Client: A lone arginine stands out in the largely greasy site on this bacterial DUF1232 domain-containing protein, and I have a 67-residue helical minibinder for that surface.

The target is: MSFVAPDYRAELRRFVHGYAGAHQDAILRAGDVFDFYSSLMTDERVRGDARGLVAAVLAYFVVPDDVLPEEDLGPYGLLDDLFLAAHVFRMLRRQLAPEVIADAWAEDDEITKVMDVVYSESRGALGKLRRDVLRVAGLS

The starting binder is: MTIAESIVKKFRDNPGGAKYFEFFVNQFPDEDIIDELAEIFIEYPSPDDSEETKKLKKKLKEFLKER

Predicted starting complex, target first:
Amino acid sequence: MSFVAPDYRAELRRFVHGYAGAHQDAILRAGDVFDFYSSLMTDERVRGDARGLVAAVLAYFVVPDDVLPEEDLGPYGLLDDLFLAAHVFRMLRRQLAPEVIADAWAEDDEITKVMDVVYSESRGALGKLRRDVLRVAGLS
Amino acid sequence: MTIAESIVKKFRDNPGGAKYFEFFVNQFPDEDIIDELAEIFIEYPSPDDSEETKKLKKKLKEFLKER
């Protein structure tokens, strides 16, 4: 059985489209980051603990959050999702071959630079809330 | 609590979580982690599953049986 539901990826990109404001350099990349994790999820070379981490990031995006609720904050509310994604990326760089990471990244710019911006911006915005994000995601 | 258990908890503790979990499973149906998550979802301790959750548990049991 398959879903007839709308494509979450397209909904995410539509949600952030045109966002201008605090942390926009990270927020506008949410679709690219989600696509990266989606590609890793279906890659046979991603196994074991790494697959669990990838699944955790995707699940965090899909389920509406209570840490930064998007209903109240608009696209700003994606900063906890983005923090988790950037945090996990740093773990995955130590676990996955560079080729696996490169193959999953569909954009023309360098993923490391993108993820550094996402990490820096989201970390700054969340402050102490980073502990809550990691706890909810099962990483602490 | 494992990463897999934390993932399922996020779905099970959220209103409408069954809908989100079914969507998630259908996006990645052929992954070993999905079987683990489905098993945990079915066994998740909850005294009062919604009708939507009960319906999904039935679908997940069929899904696992066919694999």
């Amino acid at each position: 059985m398959s879903f007839v539901a709308p494509d979450y990826r397209a909904e995410l990109r539509r949600f952030v489209h045109g966002y201008a404001g605090a942390h926009q350099d990270a927020i506008l990349r949410a679709g690219d980051v989600f696509d990266f994790y989606s590609s890793l999820m279906t890659d046979e070379r991603v196994r074991g603990d790494a697959r669990g981490l990838v699944a955790a990031v995707l699940a965090y995006f899909v389920v509406p959050d209570d840490v930064l609720p998007e209903e109240d904050l608009g696209p700003y509310g994606l900063l906890d999702d983005l923090f988790l994604a950037a945090h996990v990326f740093r773990m995955l760089r130590r676990q996955l071959a560079p080729e696996v990471i490169a193959d999953a990244w569909a954009e023309d710019d360098e993923i490391t630079k993108v993820m550094d911006v996402v990490y820096s911006e989201s970390r700054g915005a969340l402050g102490k809330l980073r502990r809550d994000v990691l706890r909810v995601a099962g990483l602490s | 609590m494992t990463i897999a258990e934390s993932i399922v908890k996020k779905f099970r503790d959220n209103p409408g979580g069954a809908k989100y979990f079914e969507f998630f499973v259908n996006q990645f149906p052929d992954e070993d982690i999905i079987d683990e998550l489905a098993e945990i979802f079915i066994e998740y301790p909850s005294p009062d599953d919604s009708e939507e959750t009960k319906k999904l548990k039935k679908k997940l049991k069929e899904f696992l049986k066919e694999r």

Consultant: That arginine is the target's R51, which lies in a helix along with G52, A55, A56 and A59. The structures we discuss are computed rather than measured, as is every verdict on binding. Each mutant is compared with the parent, meaning the best design so far.

Client: What does E22F do? E22, in the binder's second helix, has no lasting contact with the target.

Consultant: It is predicted to be deleterious. F22 and the binder's F63 both come to rest against the target's M1. A chain end is often mobile, so covering it may not repay putting a greasy ring in place of a charge.

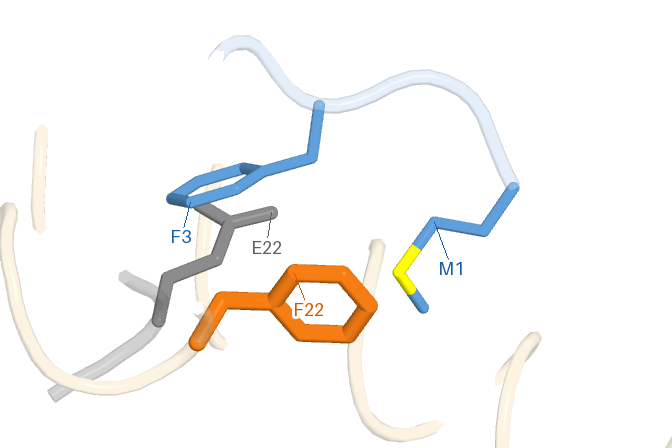
E22F is shown near target M1 and F3, with the old side chain gray, the new one orange and target residues blue. Dashes in these pictures mark polar contacts in a single prediction; a bond that most other predictions lack is treated as absent in the text.

Client: In the binder's first helix, K10 lies against target Y60 and V63 and forms a salt bridge with D65. How about K10R?

Consultant: That mutation is predicted to be beneficial, and it enters the parent. R10 keeps Y60 and V63, adds target V136 and pairs with D66 instead. Arginine's longer reach and flat, charged tip probably suit this mix of nonpolar and acidic surface. Elsewhere, binder F28 gains target S38, and binder I34 gains target M41.

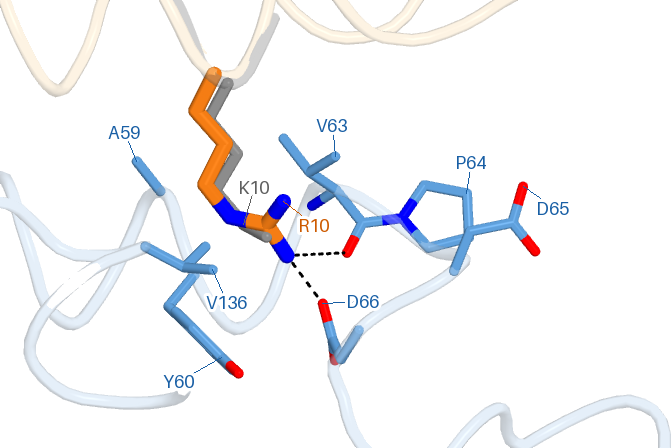
K10R is shown with target Y60, V63, D65, D66 and V136.

Client: And S46E, at a binder loop position that stays clear of the target?

Consultant: The prediction is neutral, so the parent keeps its serine. E46 finds no partner either, which may be why the charge matters little. Binder I3 picks up target L139, with no evident benefit.

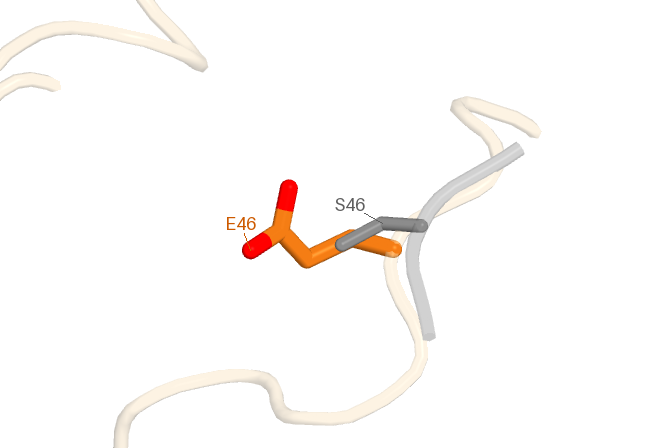
S46E is shown with no target residue close enough to draw.

Client: I3, early in the binder's first helix, sits on target G52 and L53. What happens with I3D?

Consultant: It is predicted to be strongly deleterious. D3 makes no stable contact, and binder I34 loses target M41. Glycine leaves an opening that a nonpolar side chain can cover, whereas a short, charged aspartate probably prefers water.

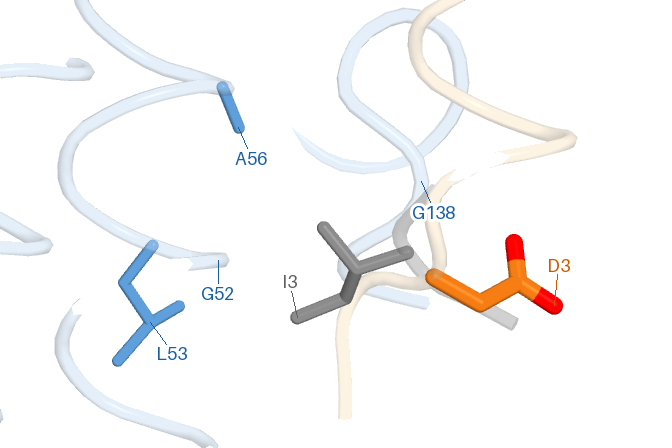
I3D is shown with target G52, L53, A56 and G138.

Client: Consider I3K/R10K/K19E/E31Q. I3 and R10 sit as we described, and binder K19 is away from the target. E31, in a binder loop, touches target M41 and T42 and makes a salt bridge to R51.

Consultant: Together they are predicted to be highly deleterious. K3 retains G52 and L53 and pairs with target D49, but K10 loses V136 and D66. Q31 is left with a hydrogen bond to R51, and E19 touches nothing. Undoing K10R plausibly contributes, as may losing the charge pair with R51, but the blame cannot be assigned to one mutation.

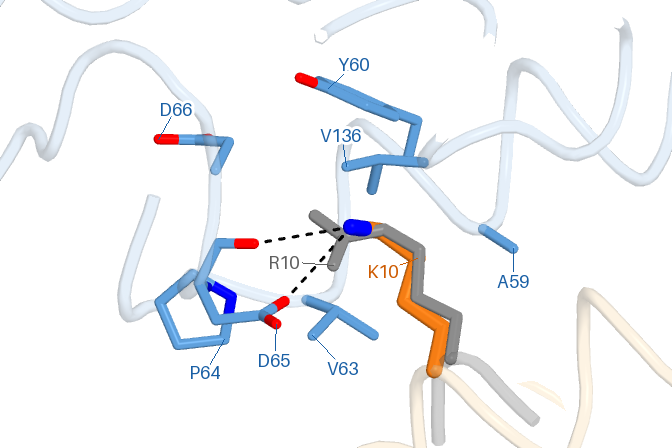
The R10K mutation is shown with target Y60, V63, D66 and V136.

Client: What about N14H? N14 is in the loop after the binder's first helix, leaning on target V63.

Consultant: This one is predicted to be beneficial and is carried forward. H14 stays on V63, extends onto target P64 and forms a hydrogen bond with that proline's backbone. A ring that offers both a flat face and polar nitrogens seems well matched to this target loop.

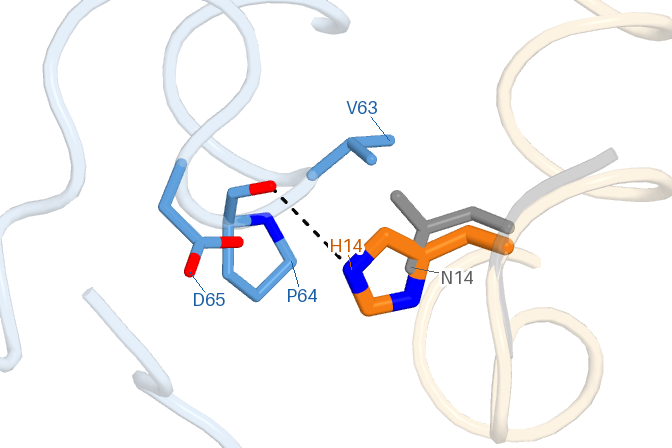
N14H is shown beside target V63, P64 and D65.

Client: Y20, in the binder's second helix, contacts target S2, V4 and P64. How does Y20E fare?

Consultant: It is predicted to be deleterious by a wide margin. E20 holds only P64, and H14 loses its backbone hydrogen bond. Binder R10 gains a salt bridge to target D65 and binder N26 reaches target F3, but these don't compensate. The tyrosine ring probably spans a gap that glutamate cannot fill.

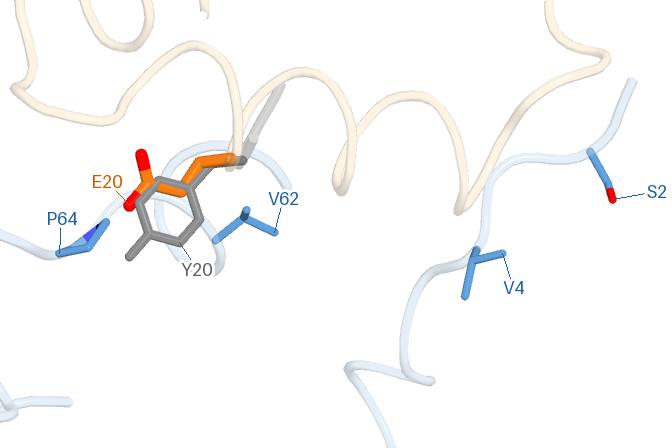
Y20E is shown with target S2, V4, V62 and P64.

Client: And Y20L, replacing that same tyrosine?

Consultant: Leucine is also predicted to be strongly deleterious. It settles against target A59, V62 and V63, giving up S2, V4 and P64. Being hydrophobic is apparently not enough here, and the ring's reach or shape may be what counts.

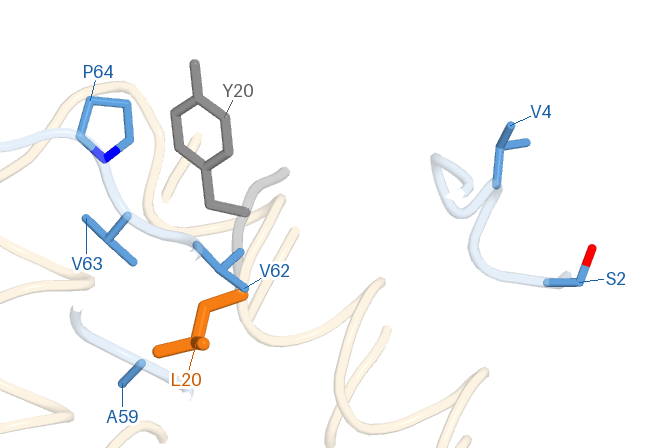
Y20L is shown with target S2, V4, A59, V62, V63 and P64.

Client: What of Y20D?

Consultant: Again the mutation is predicted to be severely deleterious. D20 only grazes target V62 and P64, and the H14 hydrogen bond goes, although binder I7 gains target A59. Every replacement here loses S2 and V4, consistent with a need for a large aromatic side chain.

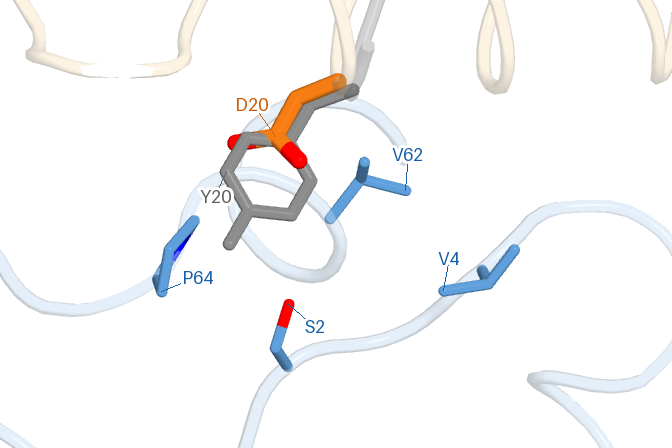
Y20D is shown with target S2, V4, V62 and P64.

Client: I33, in the binder's third helix, rests against target M41 and R51. What comes of I33D?

Consultant: It is predicted to be very deleterious. D33 does form a salt bridge with R51, but it abandons M41. Other contacts shift too: binder I7, F11 and F24 gain some, while I3 leaves target G52 and L53 and H14 loses its hydrogen bond. I infer that nonpolar cover over M41 is worth more than another charge pair with the arginine.

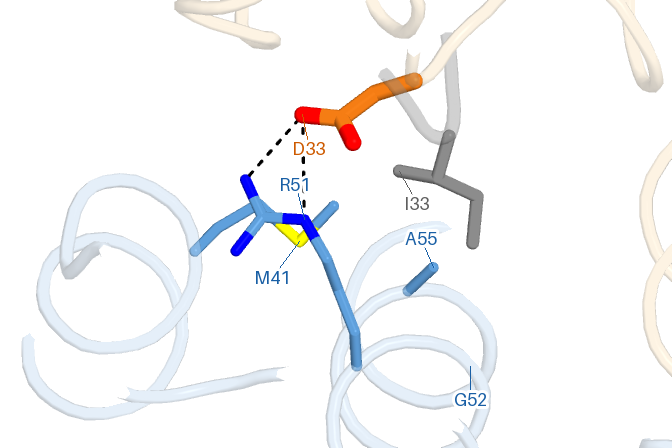
I33D is shown with target M41, R51, G52 and A55.

Client: Take E31Y. In the current parent, E31 touches target T42 and pairs with R51.

Consultant: The change is predicted to be deleterious. Y31 stays against T42 and forms a hydrogen bond to its backbone, but the salt bridge is gone. The arginine seems best served by an acid at this loop position.

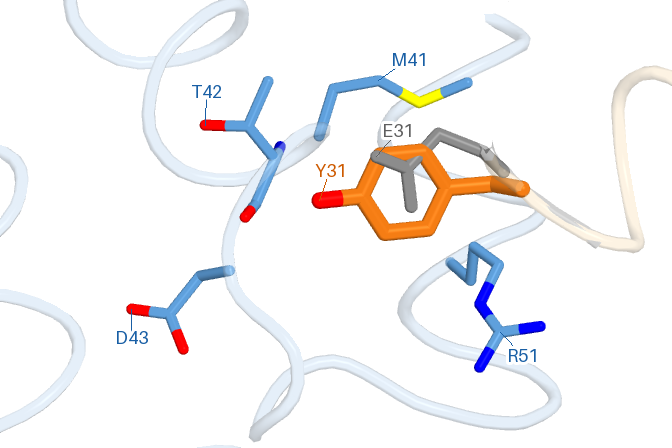
E31Y is shown with target M41, T42, D43 and R51.

Client: F11, in the binder's first helix, covers target A59 and V63. What is expected of F11V?

Consultant: It is predicted to be strongly deleterious. V11 hardly reaches V63, and H14 loses both its V63 contact and its hydrogen bond. New contacts from binder I7, R10 and Y20 don't make up for that. Valine is probably too short to fill the space above a small alanine.

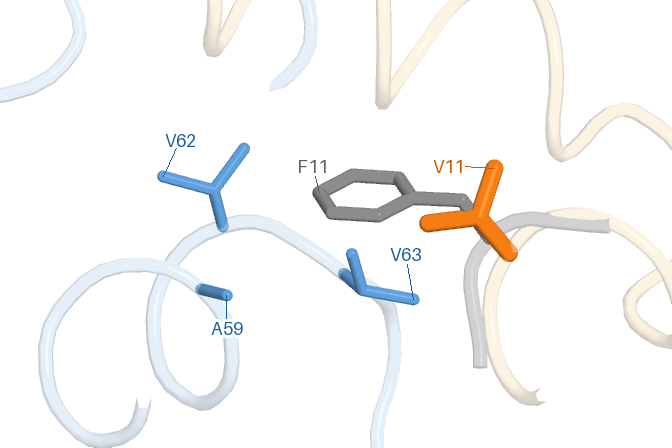
F11V is shown with target A59, V62 and V63.

Client: Q27, in the binder's second helix, just brushes target P6. How about Q27M?

Consultant: Methionine is predicted to be beneficial, and this mutant becomes the parent. M27 nestles against target A5 and V62. A flexible, nonpolar side chain likely fits between those hydrophobic neighbours better than an amide does.

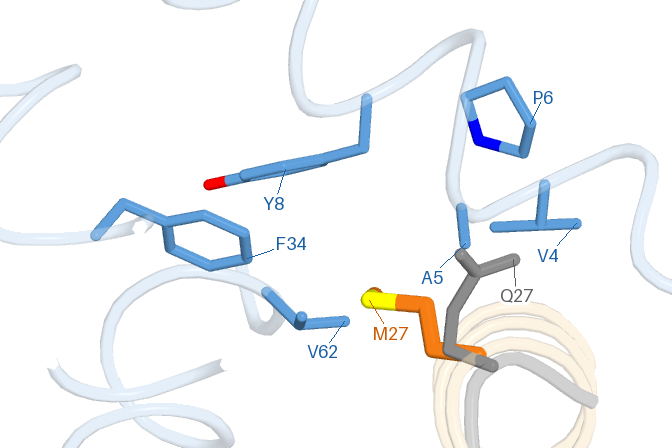
Q27M is shown with target A5, P6, Y8, F34 and V62.

Client: Now I3L/A4L/F23L/D30K. I3 is on target G52 and L53, and binder F23 skims target V4. Binder A4 and D30 make no regular contact.

Consultant: The set is predicted to be beneficial, and all of it passes into the parent. L3 keeps G52 and L53 and adds target A56, G138 and L139. L23 meets target Y8, as does the binder's M27. L4 lightly touches G52, while K30 stays free. Broader nonpolar packing is a plausible reason, though no single mutation can take the credit.

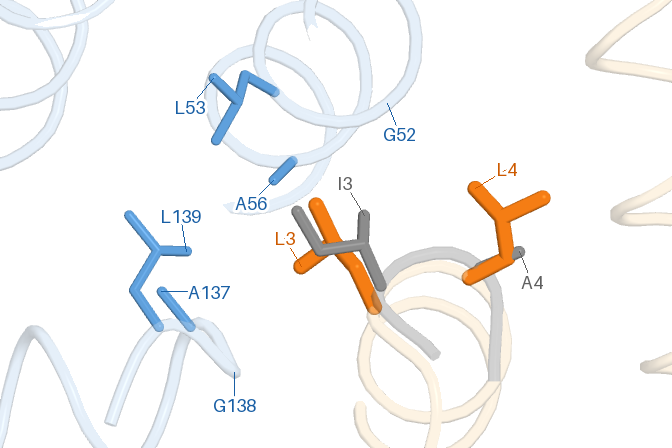
I3L and A4L are shown with target G52, L53, A56, G138 and L139.

Client: F28, in the loop after the binder's second helix, lies against target S38, M41 and L58. What does F28T do?

Consultant: It is predicted to be heavily deleterious. T28 retains only M41, and binder E31 slips off target T42. The phenyl ring appears to fill a hollow between target helices that a small, polar threonine leaves open.

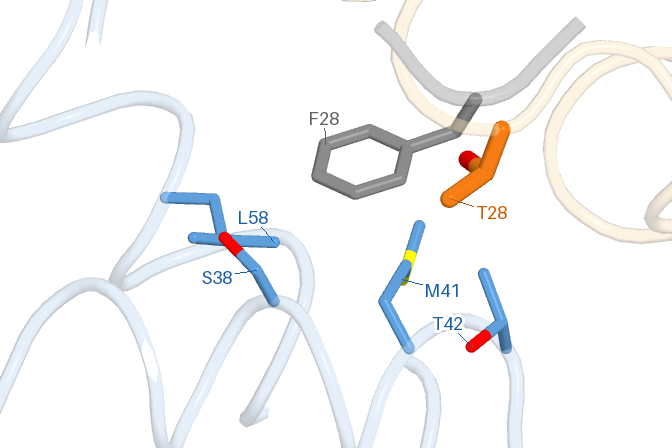
F28T is shown with target S38, M41, T42 and L58.

Client: And L4I/I7R/E22D/I33M? Binder L4 grazes target G52, I7 covers A55 and A56, E22 is free, and I33 sits on M41 and R51.

Consultant: This combination is predicted to be strongly deleterious. R7 touches G52 and A56 and forms a hydrogen bond to the G52 backbone, but loses A55. I4 and D22 make no lasting contact, and M33 keeps the isoleucine's partners. Binder L3 loses target L53 and A56, although R10 pairs with D66 and F28 gains T42. A bulky charge over the alanine patch is my main suspect, but it is never tested alone.

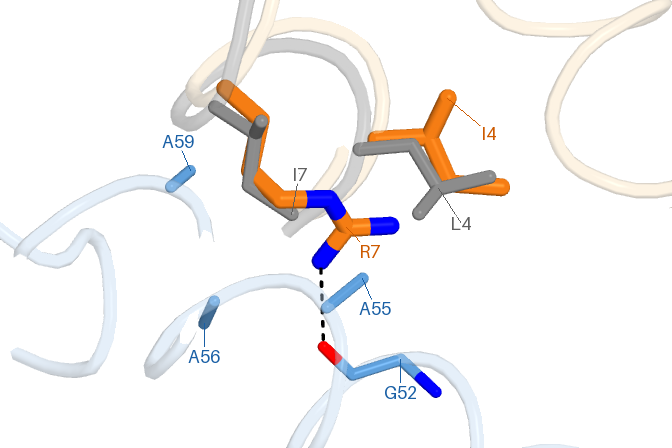
I7R and L4I are shown with target G52, A55, A56 and A59.

Client: Which design comes out best overall?

Consultant: The one carrying I3L/A4L/K10R/N14H/F23L/Q27M/D30K. It is predicted to bind far better than the starting design, and its interface is modelled with confidence.

Its sequence is: MTLLESIVKRFRDHPGGAKYFELFVNMFPKEDIIDELAEIFIEYPSPDDSEETKKLKKKLKEFLKER

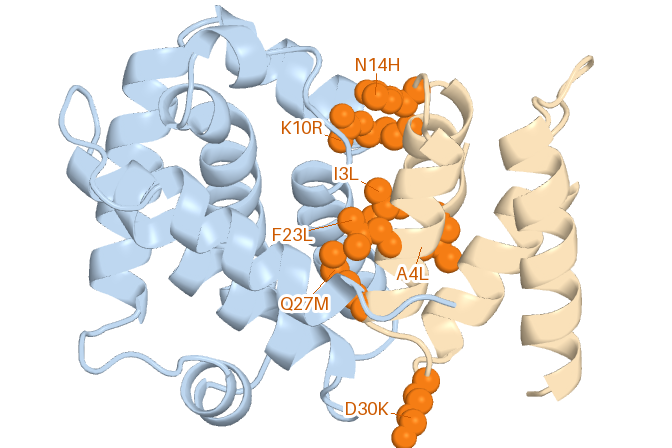
The final complex is shown with the target pale blue, the binder pale orange and side chains that differ from the start as orange spheres.

Client: So what does this target want from a binder?

Consultant: The predictions favor nonpolar cover for the small residues of the target's helix. Binder L3 and I7 lie over G52, A55 and A56, while F11 and F24 cover A59. They also favor keeping large rings at binder positions 11, 20 and 28, facing target V63, P64 and the M41/L58 hollow respectively. Binder I33 adds nonpolar packing on M41, and M27, with L23 beside it, extends the interface to target Y8.

Polar groups are favored in particular places: binder E31 opposite target R51, R10 along Y60, V63 and V136, and H14 against V63 and P64. The models argue against shrinking those large rings, putting acids at binder positions 3, 20 or 33, or placing phenylalanine at 22. Above all, they disfavor giving up hydrophobic packing in exchange for a new salt bridge.